# Editing a nanobody against a DUF3806 domain-containing protein

The target was a DUF3806 domain-containing protein from the PVC group.

Target sequence: MNTPEQEPEELVVETAEGTVFSHTTEVEDFPQKVIPVNSAESVQFQSWEQNASEFLTAYAEPQSKNELIQYDEAFKAWQVSPVKQHSAQDVINLLGAYLGQRMVRDFDMEWVMVTDQYGQDYAVRHKSSELMTFPFSSVMKRIEDNEHEFIHGVYHVLKHELENGEFKQRTNSEQGGPPIP

Starting nanobody, numbered sequentially like the target: DVQLVESGGGLVQPGGSLRLSCAASGRTSNIRVMGWFRQAPGKAREFVVAIYRSGLTLDAVSLEGRFTISRDNAKNTVYLQINSLRPEDTAVYYCASYSGREFYYPSSASDFDYWGQGTLVTVSS

Modelled complex:
């Protein structure tokens, strides 16, 4: 005698067509899965990085000797060009790989694949802390938002934050590094 | 968990100034970045300004330096100073905080961990 109606009448989420400004900003915690990239992926990223220098040639004469600023200048020129030689996906691949490979070389980071509730994305992760960043998504977001002049900024803010000890060290990895005070 | 409460919104005239406040409570010692975003009716959310725990600040270039973030650590509060207000600055302004391990260089697509309820700023004569 317990066969109740299983149909909720409706999930009525609309108000009387009014705008709702309130947010429940609470996002349930989902475990991130972080695994190293494989050798094929690493070779692909190296190839994109190598090809990124041709992007500079295609889009701007550099005004700066700073390579990061040169890429920002080229990215801006590509975004405003009426005739684009590279697709948005090409730019994401080339500049994302360039930025990520700079971080790997300069900041003791490594490429990983991250899986979470929003999908999969490639990141670079600091080997001795839990810090990571997503170079391909960083470029993609700037294209979508029509923003530029971010490559130099991302690099130097990351450098500043790593040097000032903002990120928690990985404790079970102490056999690979010194104890943290 | 972090709770963020904005205040200071209201109706202002073009050319005026306004200061918004965001009071943080809860596990505030873990906050690495705090920022302000805004959303005009019918538009996507837009990054305005952020401050890192180190004290470093970043502005959206398109806002021409009219928006300044500051912080009072004793009150666990950040402020958004908006100068030379224009009708296009009309929006709901949101405070947001980030405590995760991901390095954030904010953009309009940034997804911070905790968000306030927003405070409405209306710029009209």
């Amino acid at each position: 005698m317990n066969t109740p109606e299983q149909e909720p009448e409706e999930l009525v989420v609309e108000t009387a067509e009014g705008t709702v400004f309130s947010h429940t900003t609470e996002v349930e915690d989902f475990p991130q899965k972080v695994i190293p990239v494989n050798s094929a992926e690493s070779v692909q990223f190296q190839s994109w990085e190598q090809n990124a220098s041709e992007f500079l040639t295609a889009y701007a004469e550099p005004q700066s000797k700073n390579e990061l600023i040169q890429y920002d200048e080229a990215f801006k020129a590509w975004q405003v060009s009426p005739v684009k030689q590279h697709s948005a996906q090409d730019v994401i691949n080339l500049l994302g790989a360039y930025l990520g490979q700079r971080m790997v070389r300069d900041f003791d980071m490594e490429w990983v694949m991250v899986t979470d509730q929003y999908g999969q994305d490639y990141a670079v992760r600091h080997k001795s802390s839990e810090l990571m960043t997503f170079p391909f998504s960083s470029v993609m977001k700037r294209i979508e938002d029509n923003e530029h002049e971010f490559i130099h900024g991302v690099y130097h803010v990351l450098k500043h934050e790593l040097e000032n000890g903002e990120f928690k060290q990985r404790t079970n990895s102490e056999q690979g590094g010194p104890p943290i005070p | 968990d972090v709770q963020l409460v904005e205040s200071g919104g209201g109706l202002v005239q073009p050319g005026g100034s306004l200061r918004l406040s965001c009071a943080a409570s809860g596990r505030t010692s873990n906050i690495r970045v705090m920022g302000w975003f805004r959303q005009a009716p019918g538009k996507a959310r837009e990054f305005v300004v952020a401050i890192y725990r180190s004290g470093l600040t970043l502005d959206a270039v398109s806002l021409e330096g009219r928006f300044t973030i500051s912080r009072d650590n004793a009150k666990n509060t950040v402020y958004l100073q908006i100068n030379s207000l224009r009708p296009e600055d009309t929006a709901v302004y949101y405070c947001a905080s980030y405590s995760g391990r991901e390095f954030y260089y904010p953009s309009s697509a940034s997804d911070f961990d905790y968000w306030g309820q927003g405070t409405l700023v209306t710029v009209s004569s």

Every structure and outcome here was predicted by computer, and none was measured.

## Y52G, S108R and A109R

Our first candidate combined Y52G, S108R and A109R, and it scored far below the starting design. The nanobody's Y52, in CDR2, had rested against V157 and E161 on a target helix, while S108 and A109, in CDR3, only grazed the target near D145. The candidate had no reliable pose. Losing the ring may have hurt, as may adding bulky arginines, but we could not separate these effects.

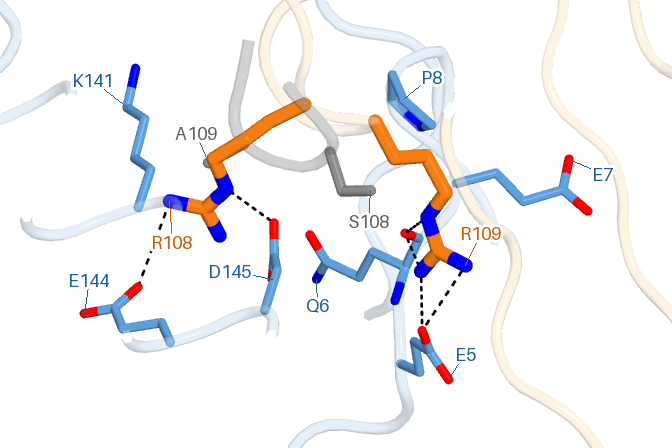
S108R and A109R near target K141, E144 and D145, with old side chains in gray, new ones in orange and target residues in blue. In every panel, a dashed line is a polar contact in that particular model; the discussion ignores those that don't recur across predictions.

## Y52A, Y105R and D113L

Y52A, Y105R and D113L together also ranked far worse than the start, with no dependable placement on the target. In CDR3, Y105 had lain against target G153, V154 and V157, its backbone hydrogen-bonded to R142, whereas D113 had no lasting contact. Arginine seemed a poor match for that nonpolar patch, though the loss of Y52 was an equally plausible cause.

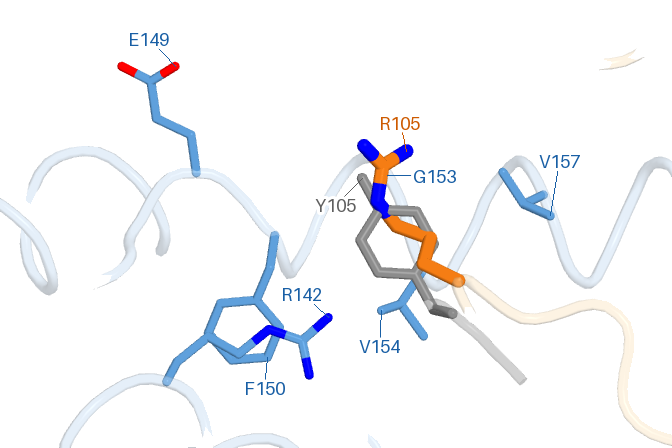
Y105R, overlaid on the earlier pose, with target R142, G153, V154 and V157.

## Y52F, R53L and S54N

The CDR2 replacements Y52F, R53L and S54N were computed to be strongly unfavorable against the start. Phenylalanine kept a ring at position 52 but lacked the hydroxyl. R53 had only brushed target E166, and S54 had hydrogen-bonded to target E161. Asparagine can form hydrogen bonds too, but its longer reach may not have suited the spot. With the pose uncertain, we could not single out any replacement.

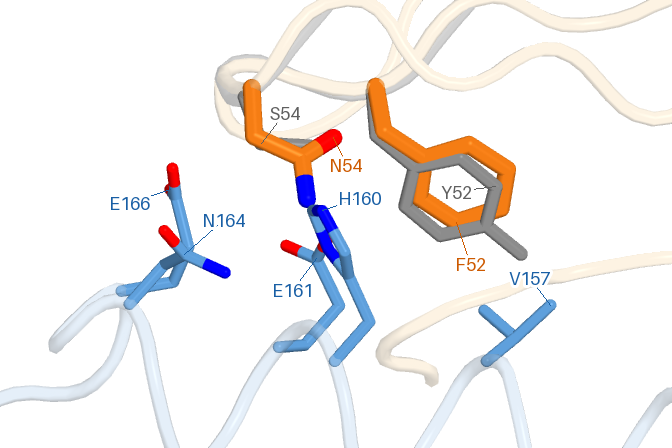
S54N and Y52F, overlaid on the earlier pose, near target V157, H160, E161 and N164.

## F103W

On its own, F103W in CDR3 ranked worse than the start. The nanobody's F103 had nestled among target L131, T133, V157, L158 and E161, with a backbone-to-backbone hydrogen bond to M132. Tryptophan yielded no trustworthy pose, which suggested that its larger ring did not fit between the target's loop and helix.

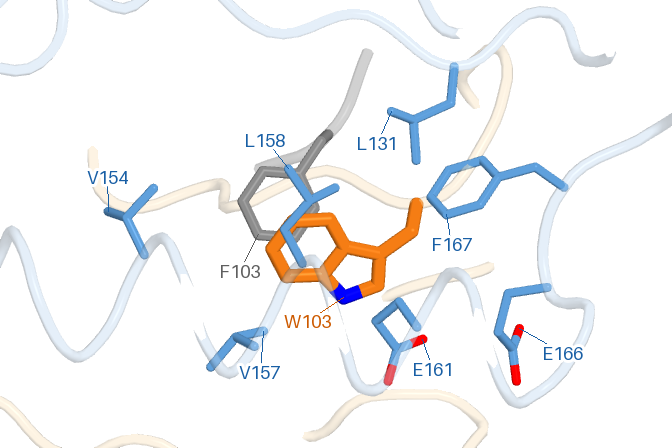
F103W, overlaid on the earlier pose, among target L131, V157, L158 and E161.

## L56A, E102Y and P106V

Next came L56A, E102Y and P106V, which scored far above the start and became the best design so far. In CDR3, E102 had simply leaned on target F134. Tyrosine kept that contact, added M132, and hydrogen-bonded to target Q32 and D116. A ring with a polar tip plausibly suited this mixed surface better than an acid near D116.

In CDR2, L56 had touched target V157 and H160, while alanine reached only H160. Position 106 made no steady contact either way. The pose shifted, and the nanobody's S54 gained hydrogen bonds to H160 and, through the backbone, to E161. The credit belonged to the replacements as a set, and all were carried forward.

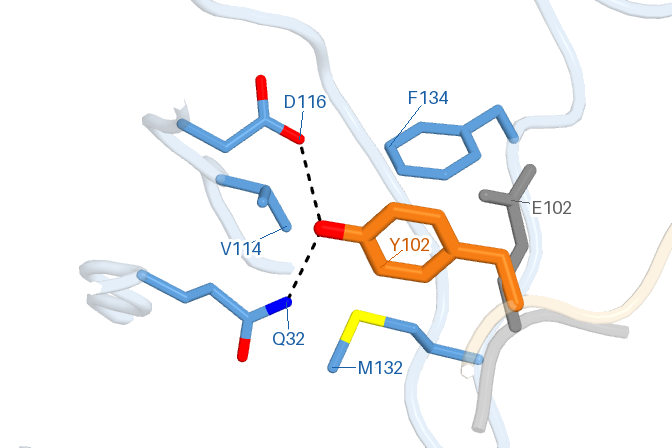
E102Y with target Q32, D116, M132 and F134.

## Y104E

Y104E, in CDR3, was computed to be favorable against the best design so far, and it was kept. Tyrosine had lain against target F134, but glutamate found no regular partner. The pose moved, and the nanobody's S108 lost a hydrogen bond to target K141. These lost contacts did not explain the improvement.

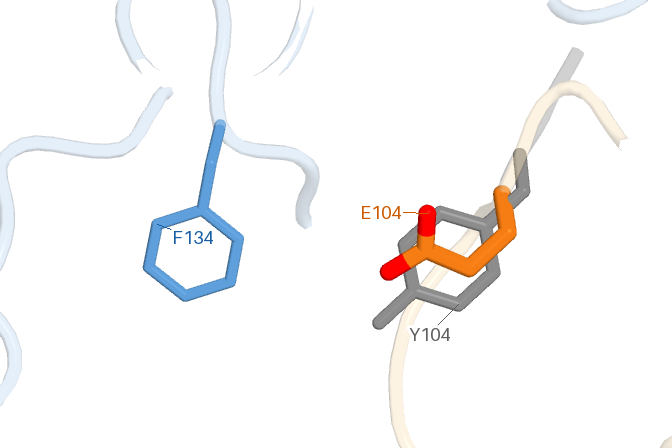
Y104E beside target F134.

## Y102N

With Y102N, the candidate scored far below the best design so far. Asparagine still touched target F134, but the hydrogen bonds to Q32 and D116 and the contact with M132 disappeared as the pose shifted. Polarity alone was apparently not enough: tyrosine probably supplied both the broad face and the reach that this site favored.

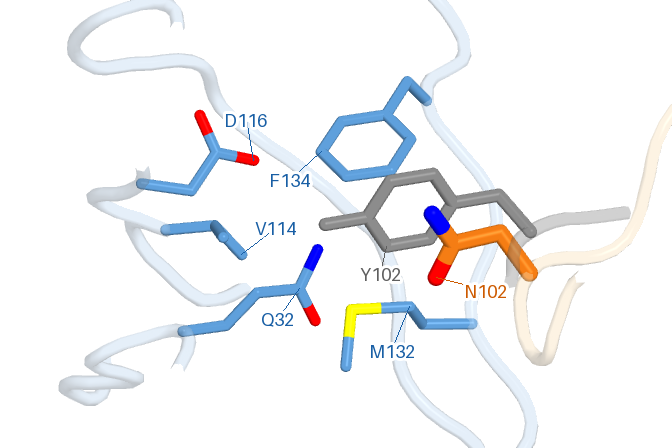
Y102N with target Q32, D116, M132 and F134.

## S108V

S108V ranked much worse than the best design so far. Serine had only skimmed target K141 and D145, whereas valine pressed against D145 and E147. In the altered pose, the nanobody's S110 hydrogen-bonded to D145 and its D111 formed a salt bridge with target R142. However, its L58 left target V157, and its S107 lost a hydrogen bond to E147. A greasy, branched side chain against acids may have cost more than the new bonds returned.

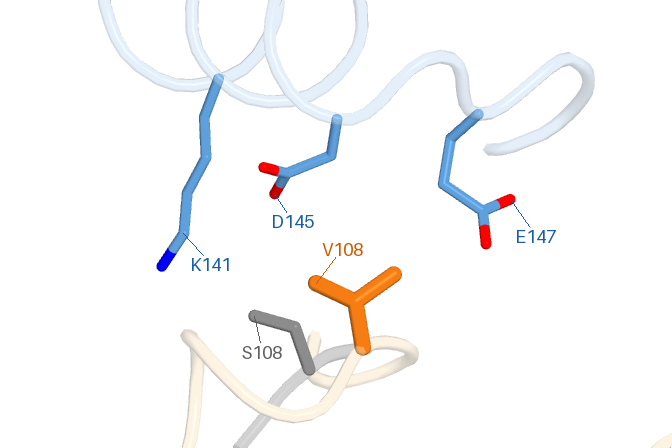
S108V near target K141, D145 and E147.

## Y52K

The single replacement Y52K was computed to be highly unfavorable against the best design so far. Tyrosine had covered target V157 and E161. Lysine could in principle have paired with that glutamate, yet no convincing pose emerged. With position 52 now tested alone, we could infer that a flexible, charged chain was a poor substitute for tyrosine.

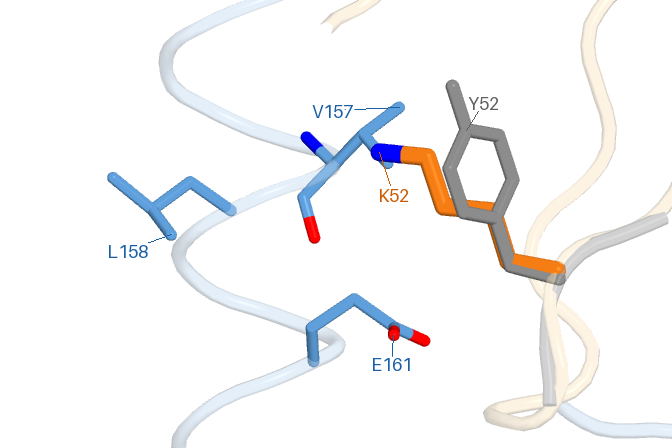
Y52K, overlaid on the earlier pose, near target V157, L158 and E161.

## S54R, G55L and Y105E

The candidate carrying S54R, G55L and Y105E scored well below the best design so far, and its placement was unreliable. S54 had been tucked against target H160, E161 and N164, hydrogen-bonding to H160 and E161, with G55 just brushing H160. Larger side chains may have crowded that turn. Meanwhile, glutamate at 105 put a charge where a ring had covered target F150, G153, V154 and V157. Any of these changes could have contributed.

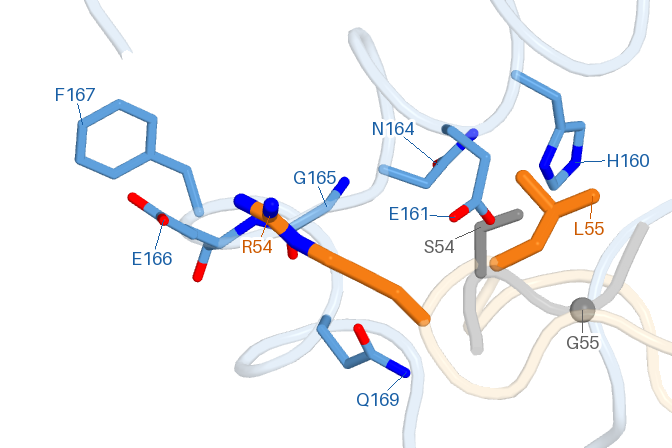
S54R and G55L, overlaid on the earlier pose, near target H160, E161 and N164.

## R53E

Reversing a charge with R53E ranked worse than the best design so far. Both side chains made only glancing contact with target E161. Elsewhere, the nanobody's S108 gained a hydrogen bond to target D145, and its D111 a salt bridge to R142. Its Y105, however, lost target V157, and its S107 lost a hydrogen bond to R142. Repulsion from E161 was one possible cause, though the contacts did not establish it.

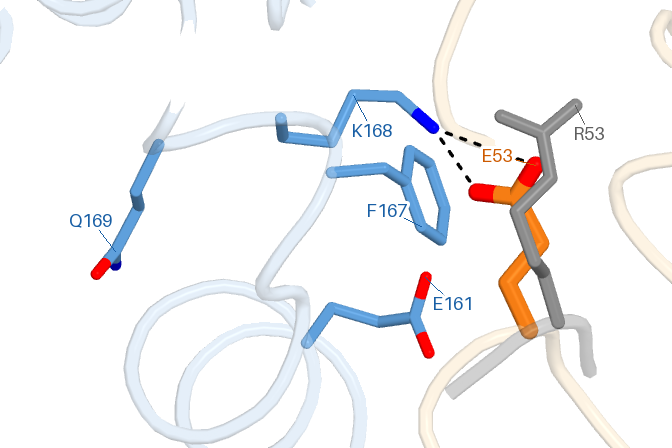
R53E near target E161, F167 and K168.

## L58N

L58N, in CDR2, scored above the best design so far and was carried forward. Leucine had touched target V157, while asparagine had no persistent contact. The leucine contact was evidently dispensable. A polar residue may have been more comfortable facing solvent, but the contacts gave no clear reason for the gain.

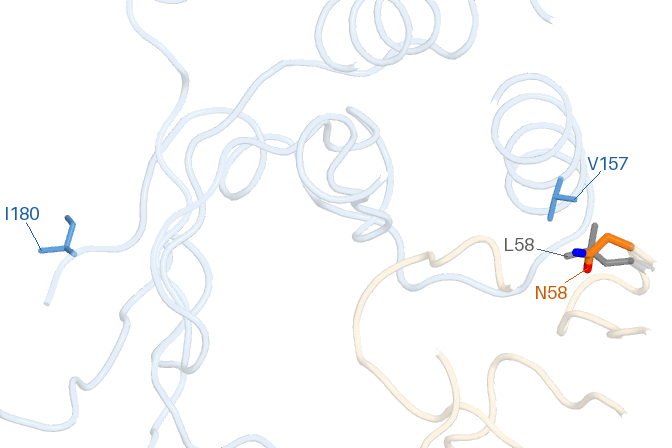
L58N with target V157 and I180.

## Y52D, A56E and Y105R

Together, Y52D, A56E and Y105R ranked far worse than the best design so far, and no credible pose remained. Y52, A56 and Y105 had all touched target V157, with A56 also meeting H160. Surrounding that valine with charges probably spoiled a nonpolar contact surface, although no replacement could be blamed individually.

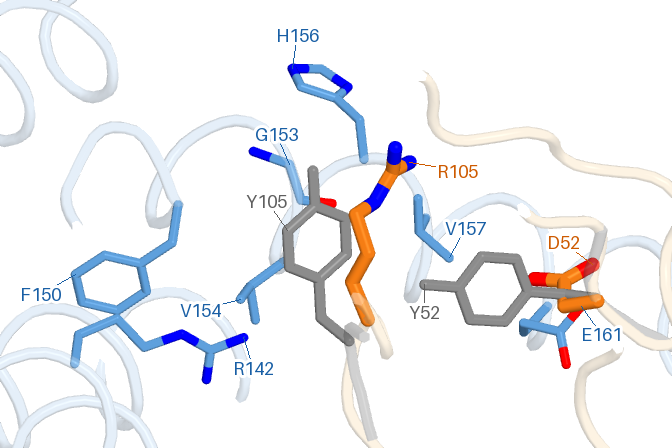
Y105R and Y52D, overlaid on the earlier pose, near target R142, F150, V157 and E161.

## R32A

In CDR1, R32A scored about level with the best design so far and was not kept. By this stage the arginine only grazed target F167, and alanine had no stable contact. That peripheral touch seemed to contribute little.

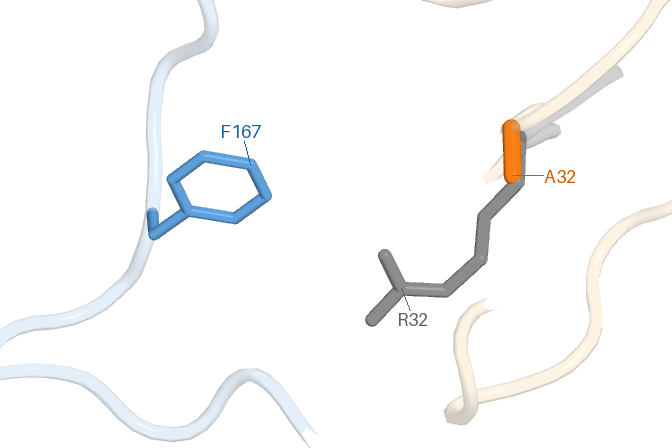
R32A beside target F167.

## F103I

F103I was computed to be strongly unfavorable against the best design so far. Isoleucine kept the backbone hydrogen bonds to target M132 and T133 and still touched L131, L158 and E161, but it no longer packed against T133 or V157. The pose shifted, bringing the nanobody's R53 against target E166. Taken with F103W, this suggested a site that favored phenylalanine's size and flat shape over hydrophobicity alone.

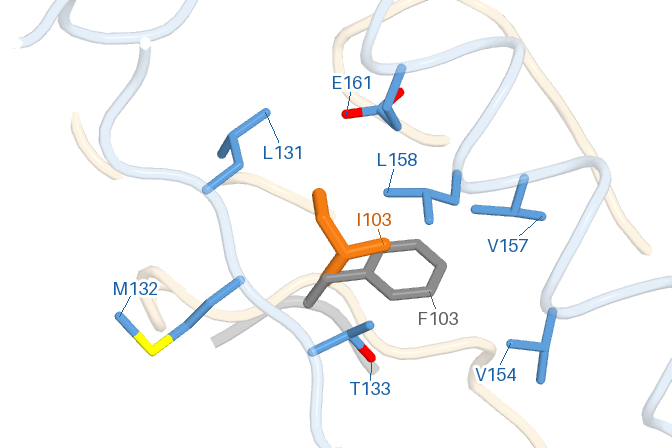
F103I among target L131, M132, T133, V157, L158 and E161.

## What the predictions favored

The best design overall carried L56A, L58N, E102Y, Y104E and P106V. It ranked far better than the start, and its interface was predicted with confidence.

Final sequence: DVQLVESGGGLVQPGGSLRLSCAASGRTSNIRVMGWFRQAPGKAREFVVAIYRSGATNDAVSLEGRFTISRDNAKNTVYLQINSLRPEDTAVYYCASYSGRYFEYVSSASDFDYWGQGTLVTVSS

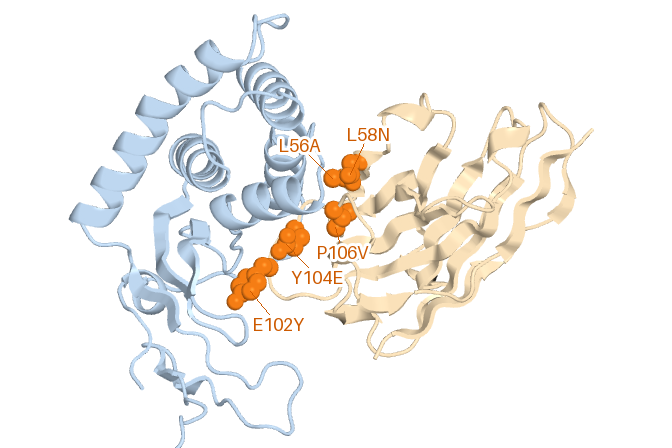
The final complex, with the target in pale blue, the nanobody in pale orange and side chains that differ from the start as orange spheres.

The predictions favored aromatic side chains around the target helix bearing V157 and the loop beside it. On the nanobody, that meant Y52 against V157 and E161, F103 between L131 and the helix, and Y102 lying on M132 and F134 while hydrogen-bonding to Q32 and D116. Y105 covered target F150, G153, V154 and V157, though it was never replaced alone.

Small and polar residues completed the modelled interface. The nanobody's S54 hydrogen-bonded to target H160 and E161, with A56 resting on V157 and H160. Its S107 hydrogen-bonded to target R142 and E147, and its D111 formed a salt bridge with K141. At nanobody positions 58 and 104, polar residues without steady contacts were preferred to the original leucine and tyrosine.

For a binder to this surface, the predictions argued against charges over the target's V157 patch, tryptophan or isoleucine at 103, asparagine at 102, an acid at 53 and valine at 108. They favored keeping the well-fitted rings, with small or polar side chains around them.